The target was an HTH arsR-type domain-containing protein from Actinomycetes.

Target sequence: MDSDFDEFLHVPARLTIVALLAPASWTEFGFLRDAIGTSDSALSKQLSALAAHGYIEVRKQPGTGGRRTLARLTPHGRKAFVTHAAALERIAAAARAPRPIDSDV

Starting nanobody, numbered sequentially along the chain: EVQLVESGGGLVQPGRSLTLSCAASGFTLSVLFQGWYRQAPGKQRELVAAIVGRAIGYADSVKGRFTISRDNAKNSIYLQMNSLRPEDTALYYCARLVLGEDGQFRIVWGQGTQVTVSS

The predicted pose of the binder on its target:
């Protein structure tokens, strides 16, 4: 993917997950599920899609009551997110510029 | 341009409380999530608490001690931090994911406010 705009990532659920993970390290499945307000199965599908795309890493942490699922951005996913976010920020900044010229849309 | 300004940090003793504020200024049409992150010296930044629509999430390390809240009229979010511990010492940042009228997402960061918990 060579464009600044990442169509795979530009899905509300995926973008939200990756944005929450971008400045963080390993983050709990339950945090993401609760923060996104979704079901276990819906979140699991999104994490699986992101992992298959190479943007996140999923890890099971051993625990007393069973396994905990953790997620974190890969270096590839972090770069993709930063590139996508920068493209979005440039578009948003252009829309807010004082006295924008119509030719710049 | 949207800007976020954190405030409320400081030096406190263990067991005390602080309230952090994050006020947004400028144009904001839709906010997809807002949250608090923190970074201790030599550590990676971690996600502390976030509001996404009507849903709220917390890191396990702060559950039951920290509460995130939102005041839409003041365009602000807050982090109530109770029972502070030395391991909560960090630079605390707020962030927003906003959706502009052009349909594009943008992430806005604050400059951070320092919280130091030390006896």
């Amino acid at each position: 993917m060579d464009s600044d705009f990442d169509e795979f990532l530009h899905v509300p659920a995926r973008l939200t997950i990756v944005a929450l993970l971008a400045p963080a390290s390993w983050t709990e499945f339950g945090f993401l599920r609760d923060a996104i307000g979704t079901s276990d199965s819906a979140l699991s599908k999104q994490l699986s899609a992101l992992a298959a795309h190479g943007y996140i890493e999923v890890r099971k942490q051993p625990g007393t009551g069973g396994r905990r699922t953790l997620a974190r951005l890969t270096p590839h996913g972090r770069k993709a997110f930063v590139t996508h976010a920068a493209a979005l920020e440039r578009i948003a900044a252009a829309a807010r510029a004082p006295r924008p010229i119509d030719s710049d849309v | 341009e949207v800007q976020l300004v954190e405030s409320g940090g400081g030096l406190v003793q263990p067991g005390r409380s602080l309230t952090l504020s994050c006020a947004a200024s400028g144009f904001t049409l839709s906010v997809l999530f807002q949250g608090w992150y923190r970074q201790a010296p030599g550590k990676q930044r971690e996600l502390v608490a976030a509001i996404v629509g009507r849903a709220i999430g917390y890191a396990d390390s702060v559950k039951g001690r920290f509460t995130i809240s939102r005041d839409n009229a003041k365009n602000s979010i807050y982090l109530q931090m109770n029972s502070l511990r030395p391991e909560d010492t960090a630079l605390y940042y707020c962030a927003r994911l906003v959706l502009g009228e052009d349909g594009q997402f943008r992430i806005v960061w604050g400059q951070g406010t320092q919280v130091t918990v030390s006896s």

All structures and binding outcomes described here were computed predictions, and none was measured experimentally.

The first mutant changed G to W at position 57, in CDR2 of the binder. The starting design, its parent, had no reliable placement on the target, so the glycine had no assignable contacts. Predicted binding was reduced, and the edit was dropped. The mutant could not be placed reliably either, leaving the loss unexplained.

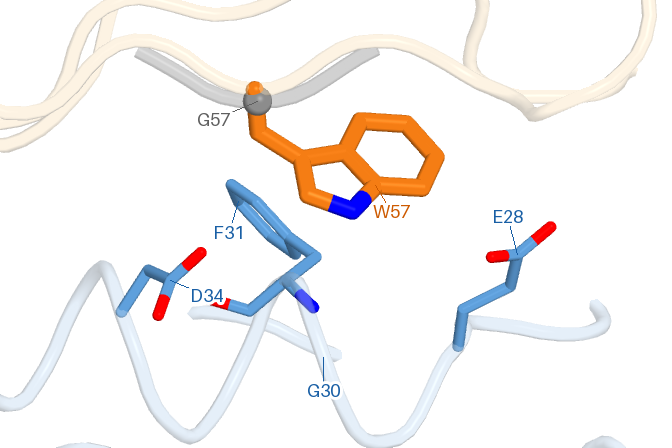
G to W at position 57 with target E28, G30, F31 and D34, the parent overlaid on the mutant's pose; close-ups show old side chains in gray, new ones in orange and target residues in blue. Throughout, dashed lines are the polar contacts of just the one model drawn; the text goes by what most predictions agree on, which may be fewer bonds.

A to Y at position 59, also in CDR2, was tried on the same unplaced parent. The edit was predicted to impair binding and was not kept. No dependable pose emerged from which to infer a reason.

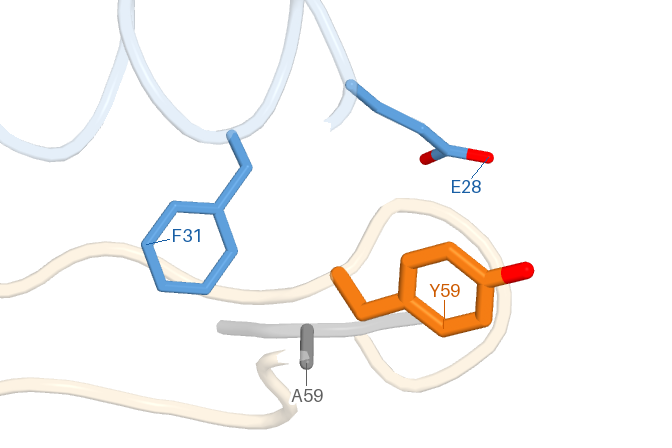
A to Y at position 59, with target E28 and F31.

The next mutant combined V to M at position 52, in CDR2, with F to I at position 105, in CDR3. Neither original residue had defined contacts. This mutant was expected to be a weaker binder, so the parent stayed. Its placement remained uncertain, and the effects of the edits could not be separated.

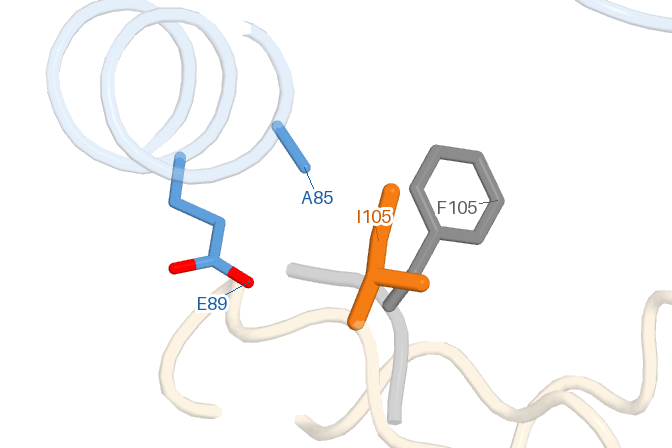
F to I at position 105 with target A85 and E89, the parent overlaid on the mutant's pose.

Two adjacent CDR3 residues, likewise without defined contacts, were changed together: L to F at position 97 and V to L at position 98. Predicted binding was improved, and this mutant became the parent. It adopted a credible pose, with F97 against target A19 and P23 and L98 making no consistent contact. An aromatic ring plausibly suited that nonpolar patch, although L98 could have helped indirectly by shaping the loop.

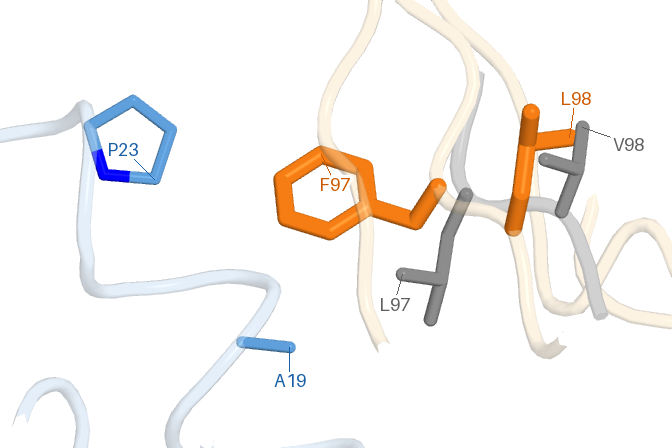
L to F at position 97 and V to L at position 98, with target A19 and P23.

In the new parent, V52 of CDR2 rested against target A35. With V to W at position 52, the modelled interaction got much weaker, and valine was retained. The mutant no longer had a settled pose, suggesting that the space beside this target helix could not hold an indole ring.

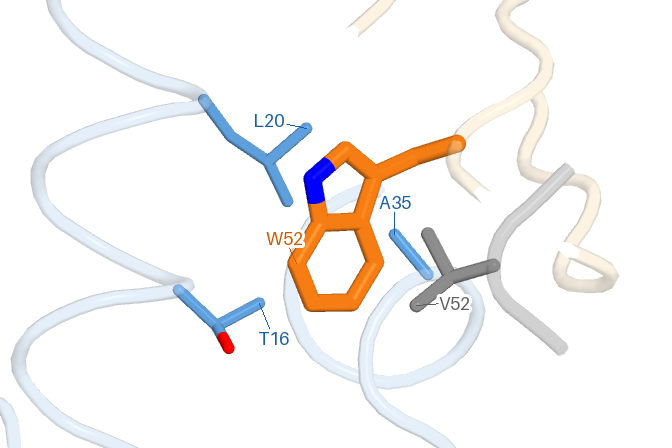
V to W at position 52, with target T16, L20 and A35.

A to Y at position 50 replaced a CDR2 methyl group that lay against the ring of target F31. Predicted binding was greatly reduced, and the edit was discarded. No trustworthy pose remained. Alanine probably allowed F31 to approach more closely than tyrosine could.

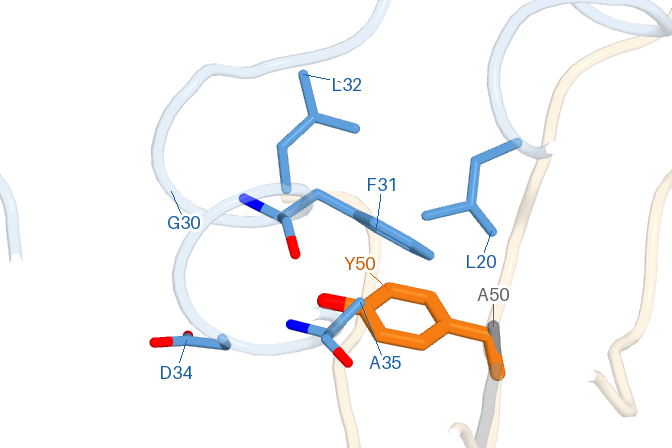
A to Y at position 50 with target L20, F31, D34 and A35, the mutant overlaid on the parent's pose.

Binder A59, in CDR2, only grazed target E28 and F31. A to F at position 59 made the nanobody less likely to bind, by the model, and was not carried forward. The pose became uncertain. Together with the earlier tyrosine, this suggested that a large ring fitted poorly here.

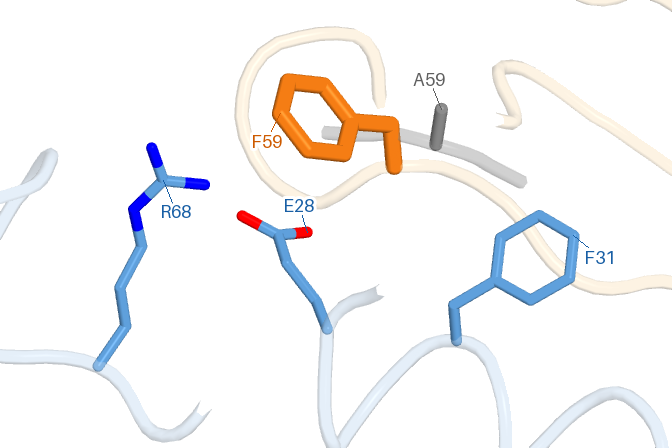
A to F at position 59, with target E28, F31 and R68.

Another mutant paired A to N at position 55, in CDR2, with F to Y at position 105, in CDR3. The alanine had contacted target A35, and the phenylalanine target A85 and L88. The modelled interaction got stronger, and both edits entered the parent. N55 kept the A35 contact, reached target G37 and hydrogen-bonded to the backbone of target I36, while Y105 kept the old ring's partners. An amide can satisfy exposed backbone at a helix end, which may explain the gain, but neither edit was tested alone.

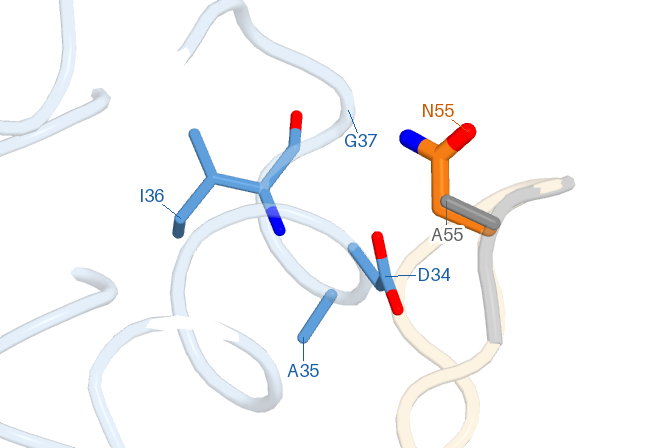
A to N at position 55, with target D34, A35, I36 and G37.

Y to P at position 58 altered a CDR2 residue in only faint contact with target E28 and F31. The mutant was expected to be a much weaker binder and was set aside. It could not be positioned reliably. Proline restricts the backbone and lacks an amide hydrogen, so it may have distorted the segment supporting the neighbouring contacts.

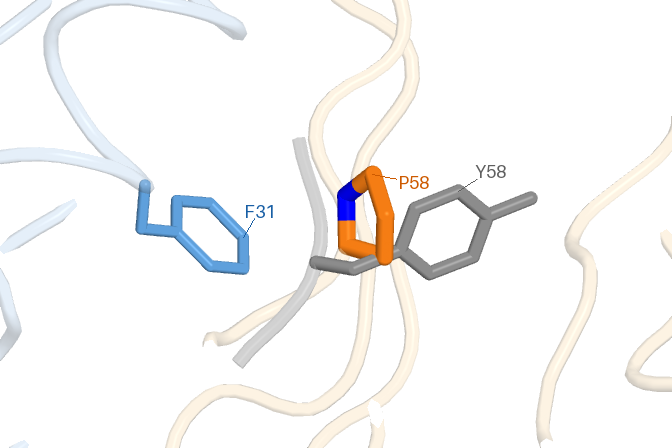
Y to P at position 58 with target F31, the mutant overlaid on the parent's pose.

G to M at position 57, in CDR2, was combined with Q to E at position 104, in CDR3. The glycine had skimmed target F31, D34 and A35, and the glutamine had lain against target E89. The pair was predicted to impair binding severely, and neither edit was kept. The defined pose was lost. Methionine may have crowded the target helix, glutamate may have been repelled by E89, or both.

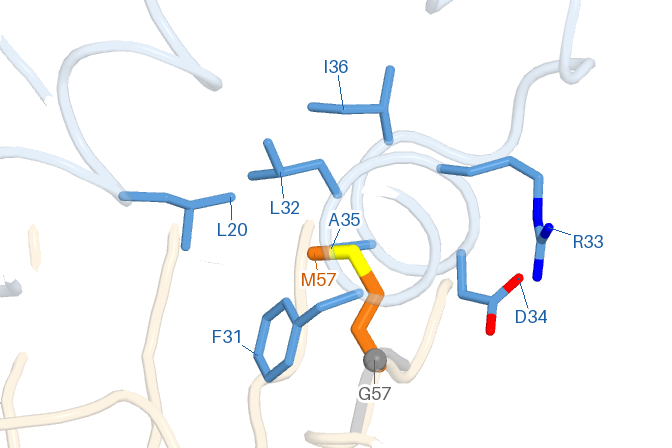
G to M at position 57 with target L20 and F31 through I36, the mutant overlaid on the parent's pose.

F to W at position 33, in CDR1, came with A to Y at position 59, in CDR2. The phenylalanine had sat against target A19 and L20, while the alanine had lightly brushed target E28 and F31. Predicted binding was reduced, leaving the parent in place. W33 kept the old contacts, added target P23 and hydrogen-bonded to the A19 backbone. Y59 leaned on E28, but binder D60 lost its packing against that residue. This loss may have outweighed the additions, though neither edit could be singled out.

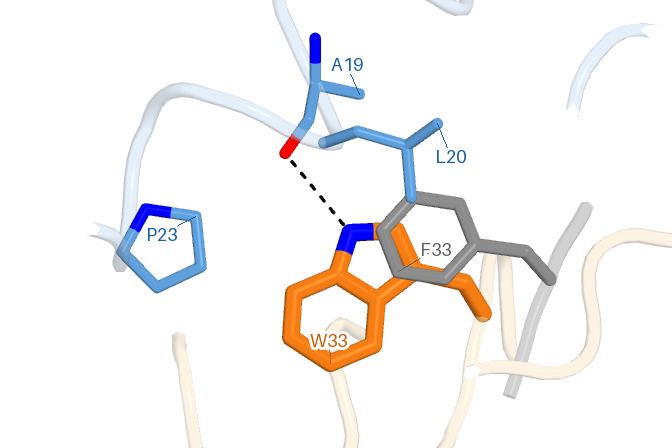
F to W at position 33, with target A19, L20 and P23.

D to G at position 102 removed a CDR3 carboxylate that had marginal contact with target R96. The edit was predicted to improve binding and was carried forward. G102 had no persistent target partner, but binder Y105 gained contact with target F81. The benefit was probably indirect, with glycine letting the loop seat its tyrosine more fully.

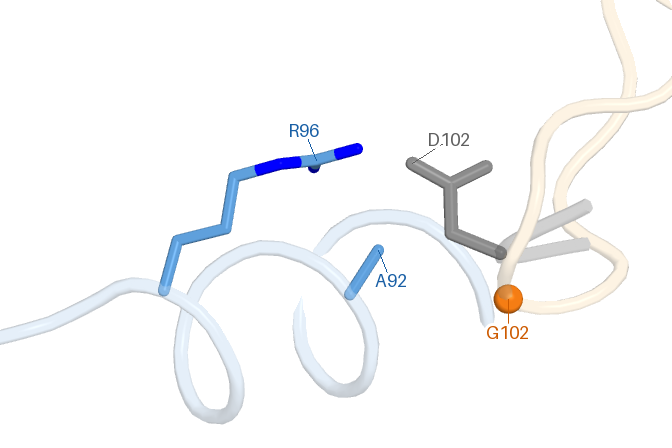
D to G at position 102, with target A92 and R96.

The next edits were I to T at position 56, in CDR2, and I to L at position 107, in CDR3. I56 had just reached target D34 and A35, and I107 had grazed target A19, P23 and F81. Predicted binding was essentially unchanged, and the parent was retained. T56 made the same faint contacts, while L107 settled against P23 alone. Both exchanges appeared to be tolerated, unless their effects cancelled.

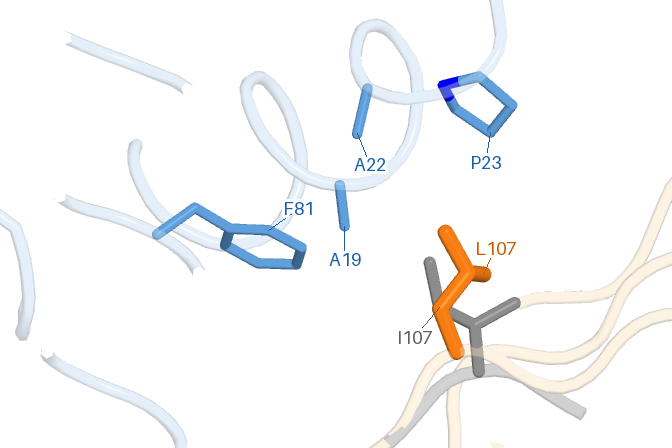
I to L at position 107, with target A19, A22, P23 and F81.

I to F at position 107 replaced the same isoleucine, still only loosely touching target A19, P23 and F81. This mutant was expected to be a stronger binder and became the parent. F107 turned those glancing contacts into close ones. The larger, flat ring probably filled a nonpolar space that isoleucine and leucine could not span.

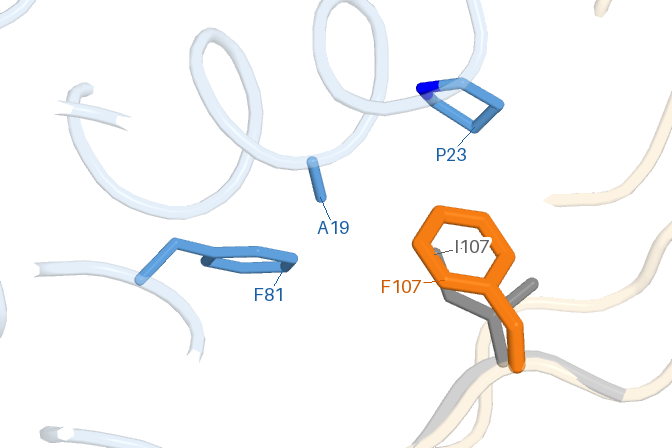
I to F at position 107, with target A19, P23 and F81.

F to G at position 97 removed a CDR3 ring that by then lay against target A19 and F81. The modelled interaction got weaker, so phenylalanine stayed. G97 made no lasting contact. Binder V52 gained target T16 and binder Y105 gained A19, but Y105 lost target L15, H84 and its hydrogen bond to the F81 backbone. F97 thus seemed both to cover the target and to hold the tyrosine in position.

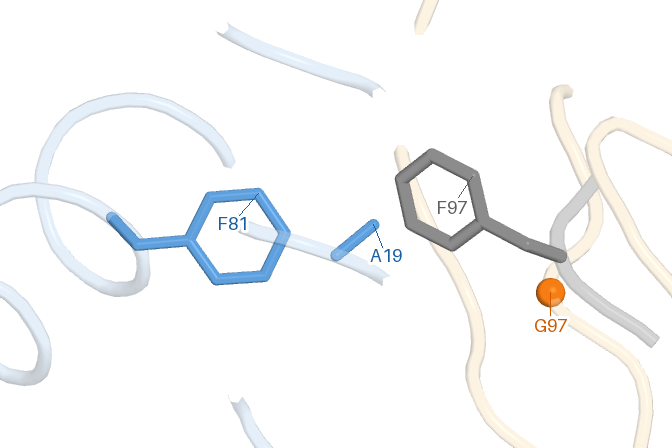
F to G at position 97, with target A19 and F81.

F to M at position 33, in CDR1, was paired with G to W at position 57, in CDR2. The phenylalanine had covered target A19 and L20, and the glycine had skimmed target F31, D34 and A35. By the model, the mutant was far less likely to bind, and it was discarded. The pose shifted, with M33 meeting F31 and W57 meeting target E28 and F31. Binder F97 gained L20 and binder Y105 gained target T16. However, binder Y37 lost its hydrogen bond to the L20 backbone, binder L47 left L20, and binder N55 left A35. Bulk at position 57 may have displaced the nanobody, although losing the ring at position 33 could also have contributed.

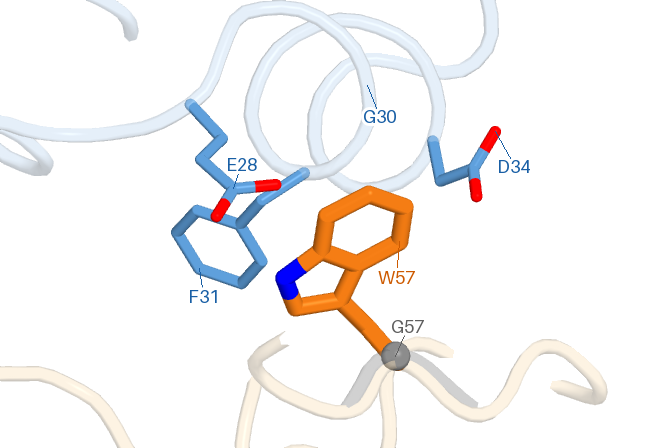
G to W at position 57 with target E28, G30, F31 and D34, the parent overlaid on the mutant's pose.

F to K at position 107 exchanged the CDR3 ring contacting target A19, P23 and F81 for a flexible, charged chain. Predicted binding was sharply reduced, and the edit was dropped. K107 only brushed target A22, while binder Y105 lost target H84 and its hydrogen bond to the backbone of target A85. Lysine was probably a poor match for this nonpolar patch, and the disturbance appeared to spread along the loop.

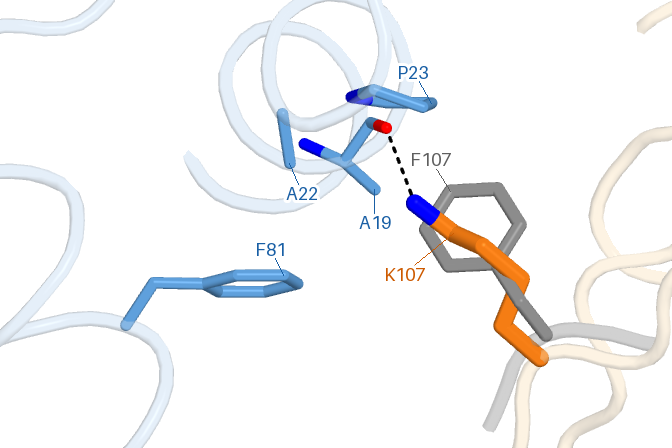
F to K at position 107, with target A19, A22, P23 and F81.

V to D at position 52, in CDR2, was tried with G to P at position 102, in CDR3. The valine had rested on target A35, and the glycine had come just within reach of target L88. The modelled interaction got far weaker, and neither edit was adopted. D52 scarcely reached target T16 and A35, whereas P102 contacted target A92 and binder N55 gained target I36. Binder Q104 lost target L88 and E89, and binder Y105 lost its hydrogen bond to the backbone of target F81. A charge at a nonpolar site or a stiffened CDR3 could each have been responsible.

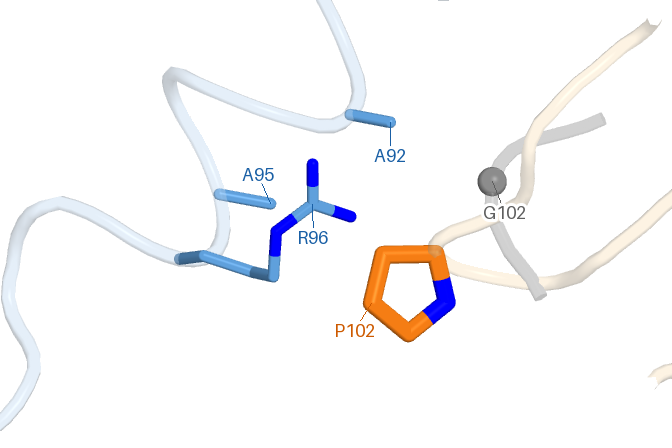
G to P at position 102, with target A92, A95 and R96.

I to L at position 56, in CDR2, was combined with F to K at position 107, in CDR3. The isoleucine had lightly touched target D34 and A35, and the phenylalanine had fitted against target A19, P23 and F81. The mutant was expected to be a far weaker binder and was not kept. L56 preserved the faint contacts, but K107 merely grazed P23. Binder N55 lost target G37, and binder Y105 lost target H84 and its hydrogen bond to the F81 backbone. Because lysine alone had caused a large predicted loss, it was the likelier cause.

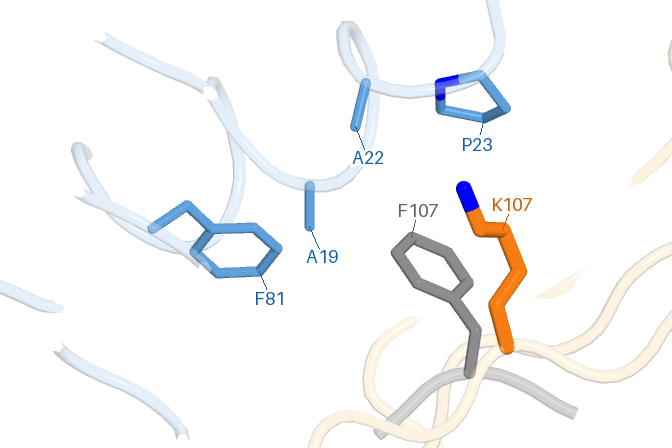
F to K at position 107, with target A19, A22, P23 and F81.

The best design overall was the parent carrying N55, F97, L98, G102, Y105 and F107. Its predicted binding was greatly improved over the start, and its interface was modelled with confidence.

Final sequence: EVQLVESGGGLVQPGRSLTLSCAASGFTLSVLFQGWYRQAPGKQRELVAAIVGRNIGYADSVKGRFTISRDNAKNSIYLQMNSLRPEDTALYYCARFLLGEGGQYRFVWGQGTQVTVSS

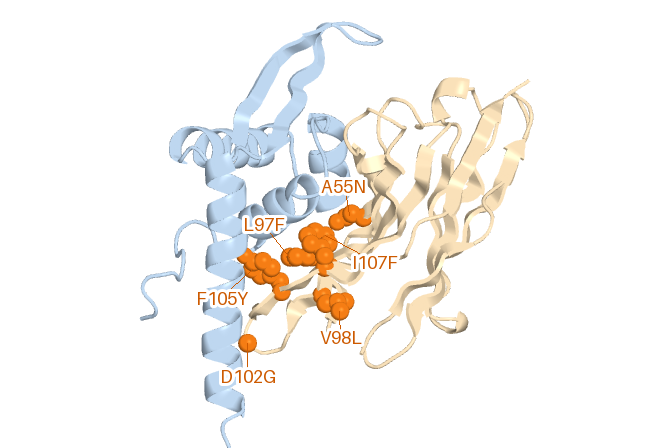
The final complex, with the target in pale blue, the binder in pale orange and side chains that differ from the start as orange spheres.

Against this target, the predictions favored aromatic side chains over the nonpolar surface formed by target A19, L20, P23 and F81. Binder F33, F97 and F107 covered it, with single edits supporting phenylalanine at positions 97 and 107. Binder Y105 extended the interface to target L15, H84, A85 and L88 and hydrogen-bonded to the target backbone, apparently helped by glycine at position 102. Beside it, neutral Q104 met target L88 and E89.

In CDR2, the favored side chains were compact: alanine at position 50 against target F31, valine at 52 against target A35, glycine at 57 and alanine at 59, with asparagine at 55 bonding to the backbone of target I36. The framework also took part, though no edit tested it. Binder Y37, Q44, R45, L47 and W109 lined the target stretch from L20 to S25, while binder D60 and K63 formed salt bridges with target R68 and D34, respectively.

The predictions disfavored large rings at binder positions 50, 52, 57 and 59, proline at 58, glycine at 97 and lysine at 107. Acidic residues at 52 and 104, methionine at 57, proline at 102 and replacements of F33 also fared poorly, but were seen only alongside other edits. New contacts tended to be favored when they left the existing packing and backbone hydrogen bonds intact.